# Editing a minibinder against an AIG2-like protein

How do you cover a patch of aromatic and aliphatic side chains when acidic residues border it and a nearby loop offers backbone groups for hydrogen bonding? A binder has to bury the nonpolar surface without stripping water from polar groups that it cannot pair with. That is the problem posed by this site on a gamma-glutamylcyclotransferase AIG2-like domain-containing protein from Cytophagales.

Target sequence: MSESNLFAFYGSLRRGMHNYEHYKTQLEYIETTRISGYALFALEDYPYVVRSNKETDLLVIEIFKIEDQNTREHIHRLELEAGYVFEWIDVEGKKVGIYLFERPTNNSRVESGDWVEFFGVKHR

Starting minibinder, 67 residues: GLEDDIDFLTRIIKIAARSLREKGLGDELAEIERLLEEALAVEDLEEKRRRLRAISRKFPDYIPDFG

Structure prediction before any mutation:
Amino acid sequence: MSESNLFAFYGSLRRGMHNYEHYKTQLEYIETTRISGYALFALEDYPYVVRSNKETDLLVIEIFKIEDQNTREHIHRLELEAGYVFEWIDVEGKKVGIYLFERPTNNSRVESGDWVEFFGVKHR
Amino acid sequence: GLEDDIDFLTRIIKIAARSLREKGLGDELAEIERLLEEALAVEDLEEKRRRLRAISRKFPDYIPDFG
């Protein structure tokens, strides 16, 4: 299986969010786009996404290139320790890694699919 | 549900504790570990979640957001 250095983030690693500032020198921003079939939820102050396979479920993602292997491995371990699962997805012909939950819990939907819009406005 | 929320909150608080240890913040580490132990000892699941949530909000700079 070939490996990609591209990752889709939808939560705290998006630009302007808390964890982005911790990694920003290791993250090369590529683009912001929307993908369908993914539902965004808020577990308290923490985002997670579940694959819904519904075309009307849109998710705003930012795609980053992470060239440093130690950074990729560190993020991978943290995400898995927190209970996320890793998947490769196709975004506009590119192989992109993403961290998801396997199933929804009893948490609030973020209907817009945009975590930064949902929480970023509170900190203007 | 409730048990899933508790499992998630517990995992992220443990990750925060590791971050505090790596940064040498011993007083904060002792406090978060005490609070976590007390919260996990609570039998009532609603109260347990409430206490875990409070911990995550007290130490926001050390709890990773994910995704």

All structures here are computed models, so every effect on binding is a prediction and none is a measurement.

In the starting design, binder helix 1 lays Phe8, Ile12 and Ile15 across a surface that includes target Tyr46 and Ala82. Arginines on helix 3 pair with target Glu44 and Asp45, and the binder's C-terminal loop reaches target Tyr10, Gly11 and Ser12. Each variant is made from the best design so far and compared with it.

## 1. D5E + F66Y

D5E + F66Y is predicted to be deleterious. Before the edits, binder Asp5 on helix 1 hydrogen bonds to target Asn107. Binder Phe66, in the terminal loop, nestles against target Leu78, Glu79, Ala82 and Tyr84 while its backbone bonds to Ser12.

The variant cannot be placed reliably on the target, so its new contacts are unknown. Tyrosine may bring a hydroxyl into a space that cannot satisfy it, or the longer glutamate may fit poorly near the target's acids. Neither edit is kept.

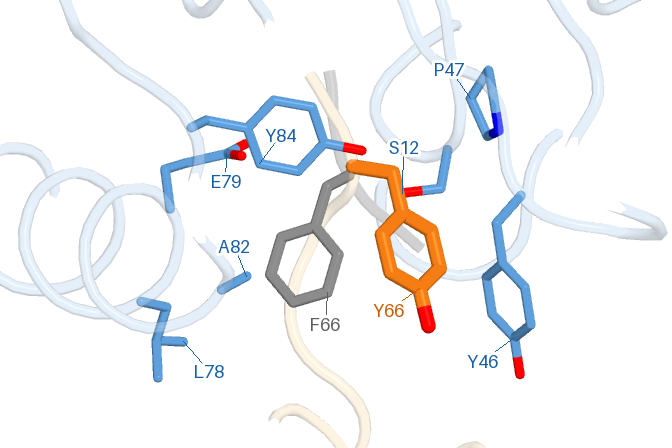
F66Y with the old side chain in gray and the new one in orange, among target residues in blue, including Leu78, Glu79, Ala82 and Tyr84. The close-ups each come from a single predicted structure, whose polar contacts are dashed; the description keeps to bonds found in a majority of the models.

## 2. F8L

On its own, F8L is predicted to be deleterious. Binder Phe8 projects from helix 1 into a cluster formed by target Leu43, Tyr46, Ala82, Tyr84 and Phe101. With leucine, no dependable bound arrangement emerges. Since leucine is both hydrophobic and comfortable in a helix, the likely loss is the size and flat face of the ring, which suit aromatic neighbors. Phe8 stays.

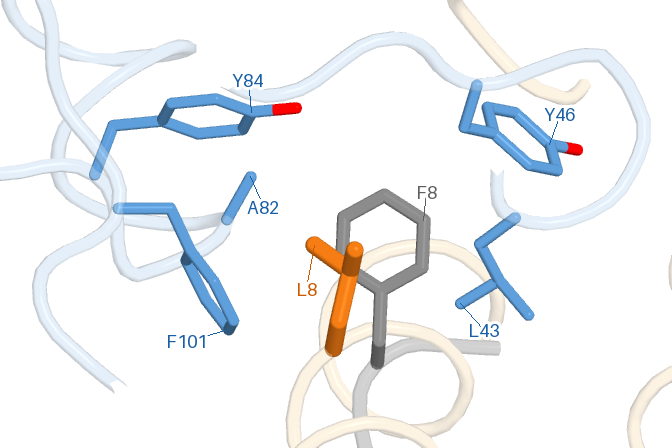
F8L beside target Leu43, Tyr46, Ala82, Tyr84 and Phe101.

## 3. I12A

The prediction for I12A is deleterious. Binder Ile12, one helical turn beyond Phe8, rests on target Tyr46, and the alanine variant's position on the target is uncertain. Alanine favors helices, but its methyl group is probably too short to cover the tyrosine ring. The starting design remains the best design so far.

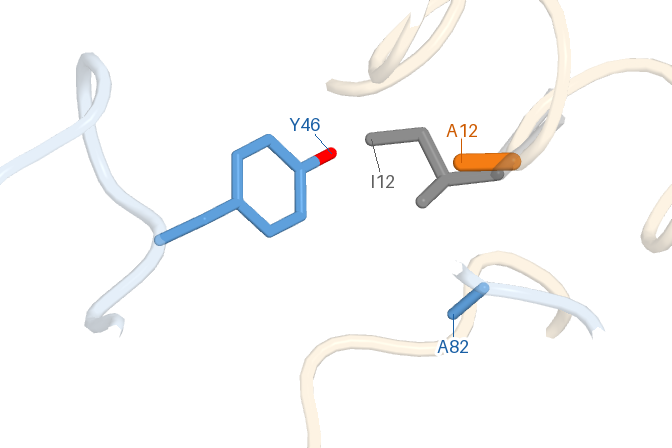
I12A near target Tyr46 and Ala82.

## 4. S56Y + P60Q

Together, S56Y + P60Q are predicted to be deleterious. Binder Ser56 on helix 3 only grazes target Tyr46, and Pro60 in the following loop has similarly faint contact with target His18. The edited complex is too uncertain to interpret, and those slight contacts do not explain the loss. A bulky tyrosine might crowd the interface, or glutamine might support the loop less well. Both edits are dropped.

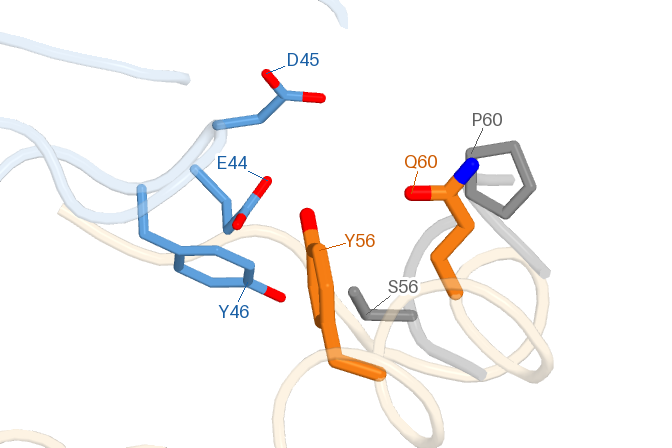
S56Y + P60Q, shown with target Glu44, Asp45 and Tyr46.

## 5. D5S

D5S is predicted to be beneficial. Where binder Asp5 hydrogen bonds to target Asn107, Ser5 sits against target Glu44 and hydrogen bonds to it. A small, neutral hydroxyl can donate to a carboxylate that aspartate would repel, which plausibly explains the gain. The glutamate in variant 1 would offer no such relief.

Contacts also appear elsewhere: binder Leu9 meets target Glu44, binder Arg53 forms a salt bridge with target Asp45, and binder Pro64 settles on target Leu78. D5S is carried forward.

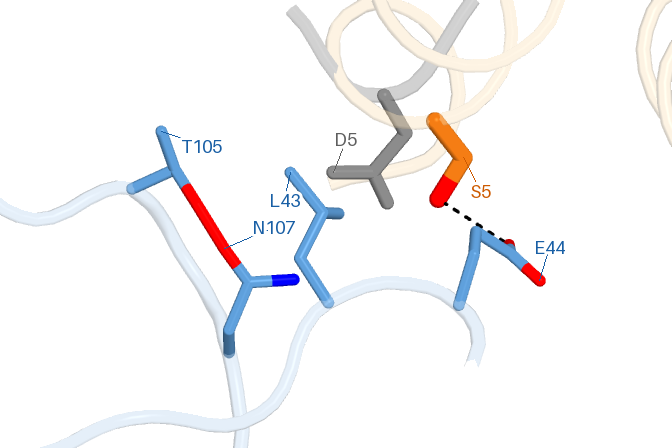
D5S with target Leu43, Glu44, Thr105 and Asn107.

## 6. L9R

L9R is predicted to be strongly deleterious. Binder Leu9 on helix 1 lies against target Glu44, so arginine might look like an easy salt bridge, yet the variant has no convincing docked structure. Glu44 already has arginine partners on binder helix 3. Another could crowd and repel them while sacrificing leucine's nonpolar packing. Leu9 is retained.

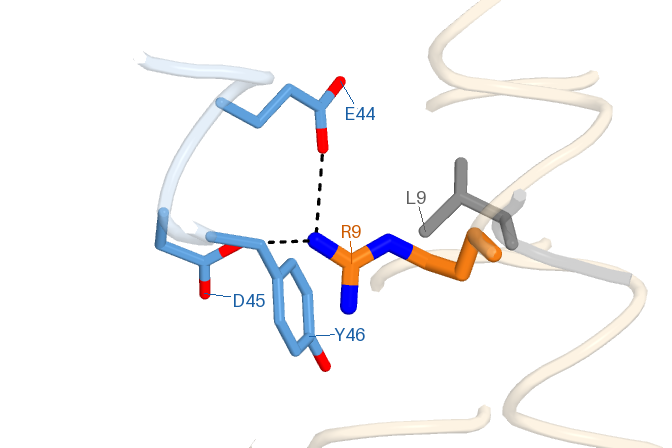
L9R next to target Glu44, Asp45 and Tyr46.

## 7. L9Y + R57H

A deleterious effect is predicted for L9Y + R57H. Binder Tyr9 still leans on target Glu44, but His57 on helix 3 hardly reaches target Asp45, with which Arg57 forms a salt bridge. Binder Arg53 also loses its bridge to target Glu44, although binder Phe8 gains contact with target Ala82.

Histidine is shorter than arginine and mostly uncharged at neutral pH, so poorer charge pairing is a reasonable explanation. The larger tyrosine could contribute too, and neither edit is kept.

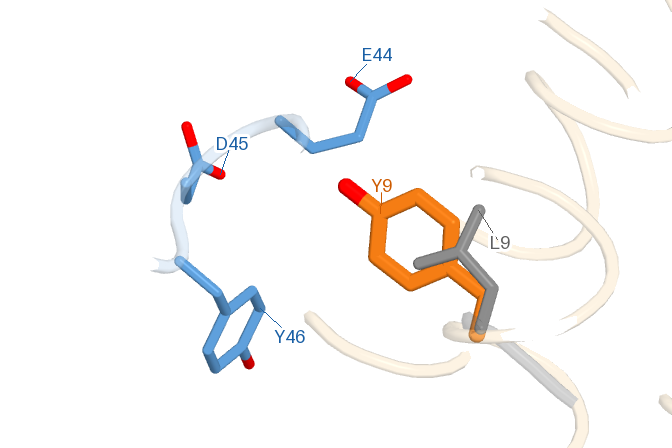
L9Y alongside target Glu44, Asp45 and Tyr46.

## 8. S19D + V42T

S19D + V42T is predicted to be neutral. Binder position 19 lies on helix 1 and position 42 in a loop, and neither makes a lasting contact with the target before or after. Little change is unsurprising for an added charge and a similarly sized replacement outside the contact surface. The design carrying only D5S remains the best design so far.

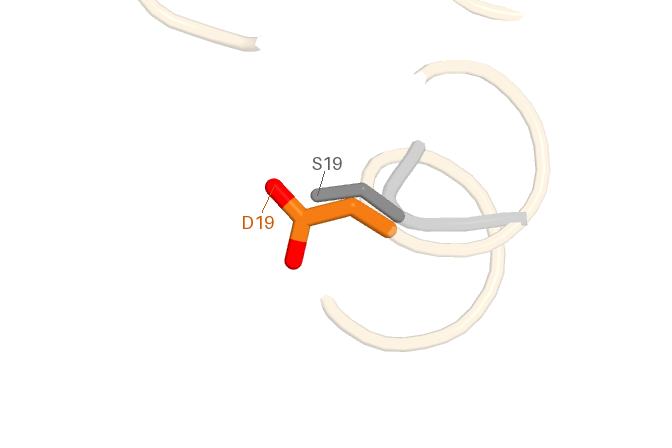
S19D, with no target residue near enough to be drawn.

## 9. L9I + I15P

For L9I + I15P, the prediction is strongly deleterious. Binder Leu9 contacts target Glu44, and binder Ile15 covers target Glu81 and Ala82; after the edits, no binding mode can be trusted.

Proline lacks the amide hydrogen needed within a helix, so it may distort helix 1, which carries much of the interface. It is the obvious suspect, but the beta-branched isoleucine at position 9 arrives with it and cannot be cleared. Both are discarded.

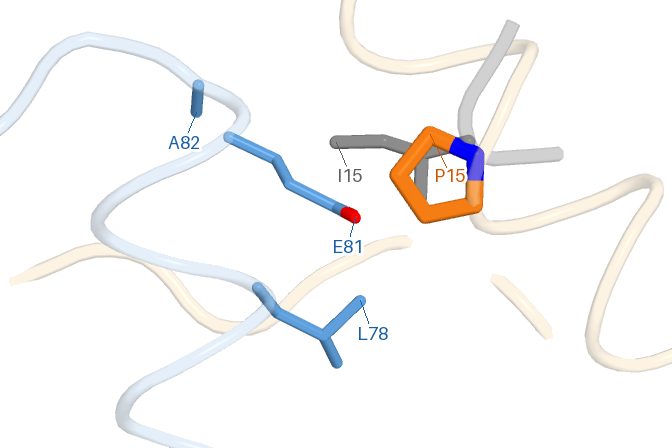
I15P facing target Leu78, Glu81 and Ala82.

## 10. R49E + I63L

The pair R49E + I63L is predicted to be strongly deleterious. Binder Arg49 on helix 3 forms a salt bridge with target Glu44, while binder Ile63 in the terminal loop presses on target Tyr46. The new contacts cannot be read from the uncertain model.

Reversing the charge would turn an attraction into a repulsion at the acidic patch. Leucine is a milder change, though its different branching could spoil the fit against the ring. Their shares are unknown, and neither goes forward.

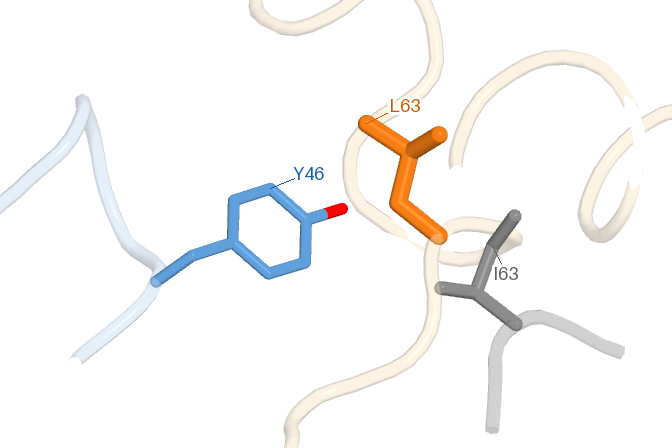
I63L beside target Tyr46.

## 11. F8M + G67N

F8M + G67N is predicted to be deleterious. In the best design so far, binder Phe8 touches target Leu43, Tyr46 and Tyr84, whereas Met8 keeps only Leu43.

At the binder's C-terminus, Gly67 uses its backbone to hydrogen bond with the backbones of target Tyr10 and Gly11, and with Glu79. Asn67 shifts the backbone pairing to Gly11 and Ser12, keeps the bond to Glu79, lies against Tyr10, and adds side-chain bonds to Tyr10 and Glu79. The richer network does not yield a better design. Lost aromatic packing would agree with F8L, but asparagine may have its own cost. Both original residues stay.

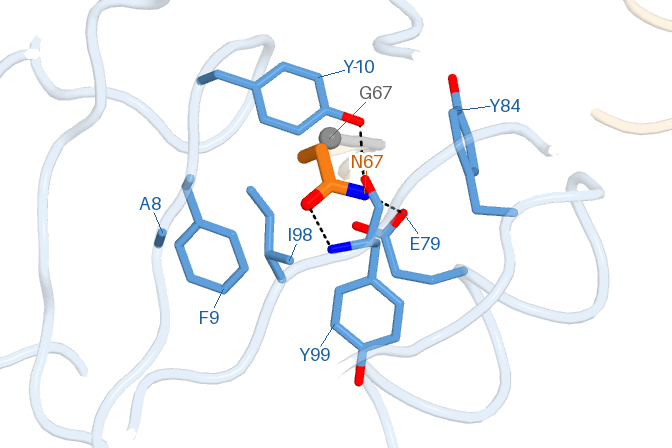
G67N among target residues including Phe9, Tyr10, Glu79 and Tyr84.

## 12. L2N + P60K

The prediction for L2N + P60K is beneficial. Binder position 2, at the start of helix 1, has no persistent target contact as either residue. In the loop, Pro60 has none in the best design so far, and Lys60 just brushes target Phe119. Elsewhere, binder Arg49 gains packing against target Glu44.

These small changes do not clearly explain the result. Asparagine may suit an exposed helix end, and lysine may complement an acidic target. Proline is evidently replaceable here, despite variant 4. Both edits are carried forward with D5S.

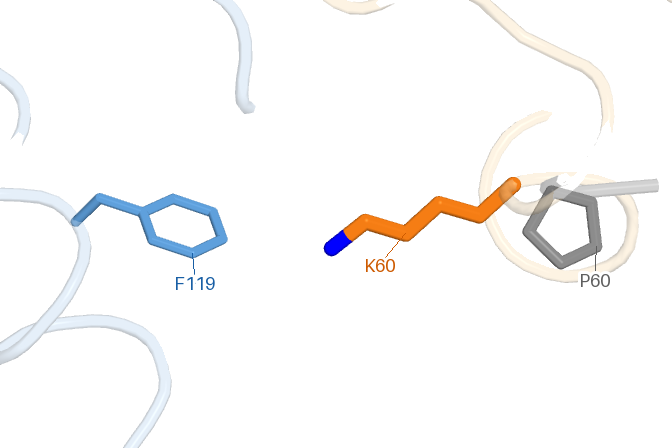
P60K near target Phe119.

## 13. S19D + D27E

S19D + D27E is predicted to be beneficial. Neither binder position 19 on helix 1 nor position 27 on helix 2 holds a regular contact with the target, before or after, so the contacts offer no explanation.

Glutamate generally favors helices more than aspartate does and might steady helix 2. However, the neutral result with S19D in variant 8 involves a different partner edit and background, so it does not isolate D27E. Both edits join the best design so far.

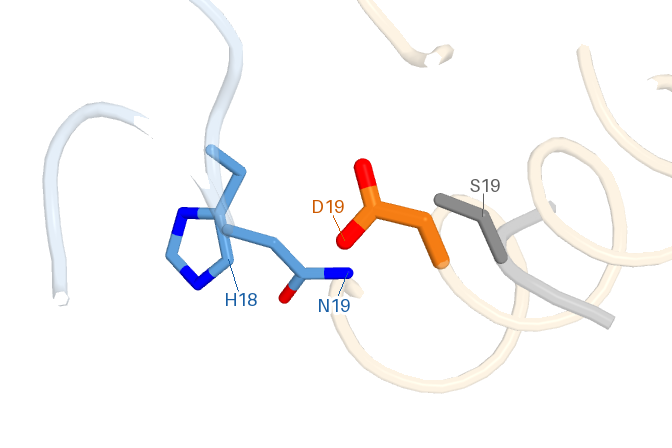
S19D shown with target His18 and Asn19.

## 14. P64L

The single edit P64L is predicted to be deleterious. Binder Pro64 in the terminal loop rests on target Leu78. Leu64 keeps that contact, reaches target His22 and makes a backbone hydrogen bond to target Asn19.

Its neighbors fare less well. Binder Asp65 loses its packing against target Ser12 and comes close to the like-charged Glu79, while binder Phe66 loses contact with that same glutamate. Proline's rigid ring probably holds the loop in a shape that matters more than leucine's local gains, and it is retained.

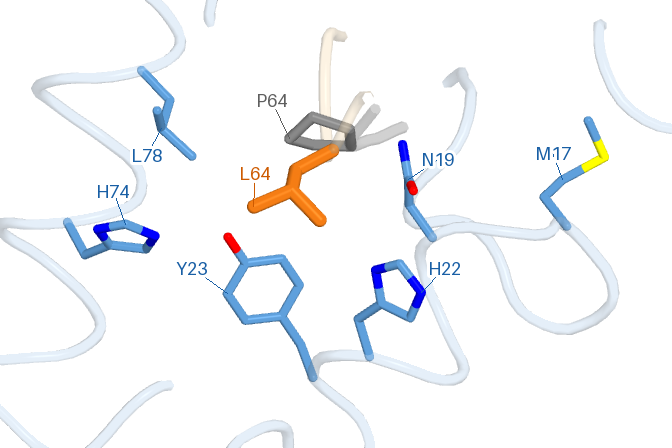
P64L among target residues including Asn19, His22 and Leu78.

## 15. R11S + Y62T

A strongly deleterious effect is predicted for R11S + Y62T. Binder Arg11 on helix 1 hydrogen bonds to the backbone of target Glu81 and lies across Ala82, and the short serine does neither. In the loop, Thr62 gives up the glancing contact of binder Tyr62 with target Met17. Binder Phe8 also loses target Tyr84, although binder Arg53 gains a salt bridge with target Asp45.

Arg11 may help seat helix 1 on the aromatic patch, but Tyr62 could also support the loop, and this pair cannot separate the two. Neither edit is kept.

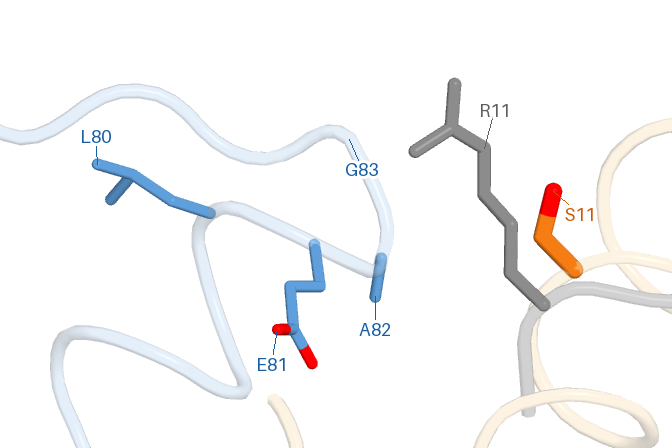
R11S opposite target Leu80, Glu81, Ala82 and Gly83.

## 16. Y62W

Y62W is predicted to be neutral. Binder Tyr62 skims target Met17, and Trp62 makes an equally marginal contact with target Asn19. A backbone hydrogen bond appears between binder Gly1 and target Thr105 without an overall gain. This peripheral loop position seems to tolerate a larger ring without making use of it, so Tyr62 stays.

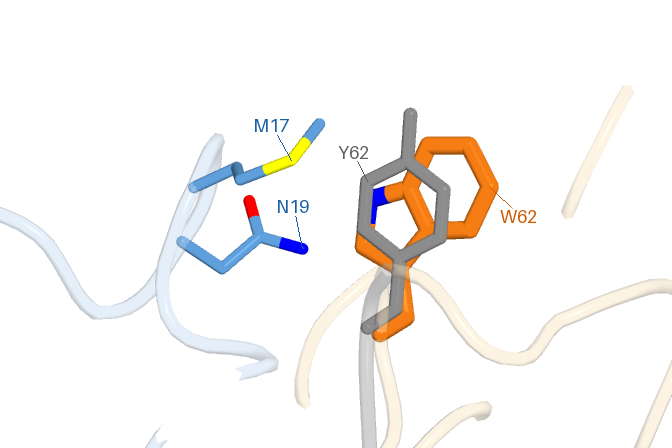
Y62W near target Met17 and Asn19.

## The final design

The overall best is variant 13, which carries L2N + D5S + S19D + D27E + P60K relative to the start. It is predicted to be far better than the starting design, and its interface is modeled with confidence.

Final sequence: GNEDSIDFLTRIIKIAARDLREKGLGEELAEIERLLEEALAVEDLEEKRRRLRAISRKFKDYIPDFG

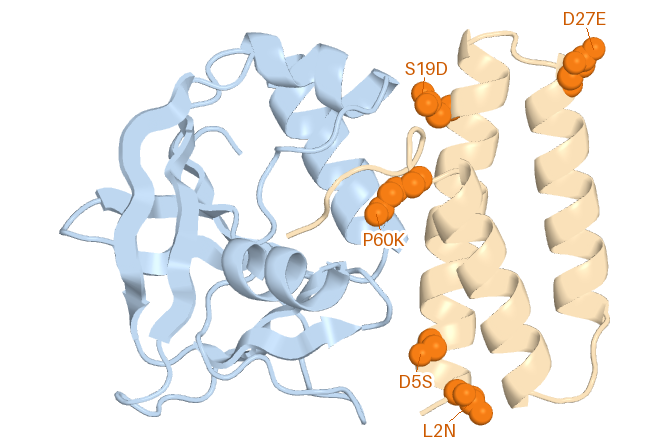
The whole final complex, with the target in pale blue, the binder in pale orange and the side chains that differ from the start as orange spheres.

## What this target wants from a binder

The predictions favor a hydrophobic face on helix 1. Binder position 8 does best with an aromatic ring against target Leu43, Tyr46 and Tyr84, and position 12 with more bulk than alanine. Ile15 extends that face toward target Ala82, where the long side chain of binder Arg11 also reaches the Glu81 backbone.

Around target Glu44 and Asp45, the favored arrangement is a small hydrogen bond donor at binder position 5, leucine at 9, and arginines at 49, 53 and 57. Placement matters as well as charge, since arginine at position 9 is strongly disfavored.

In the terminal loop, the predictions favor keeping Pro64 against target Leu78. Binder Ile63 and Phe66 supply nonpolar packing and Gly67 supplies backbone hydrogen bonds, though these residues are changed only in paired edits.

Avoid shrinking the hydrophobic anchors or trading the loop's shape for extra local contacts. Acidic side chains facing target Glu44 and proline within helix 1 also look unfavorable. Positions with little or no target contact, such as binder 2, 19, 27 and 60, leave room for predicted gains that the contacts alone do not explain.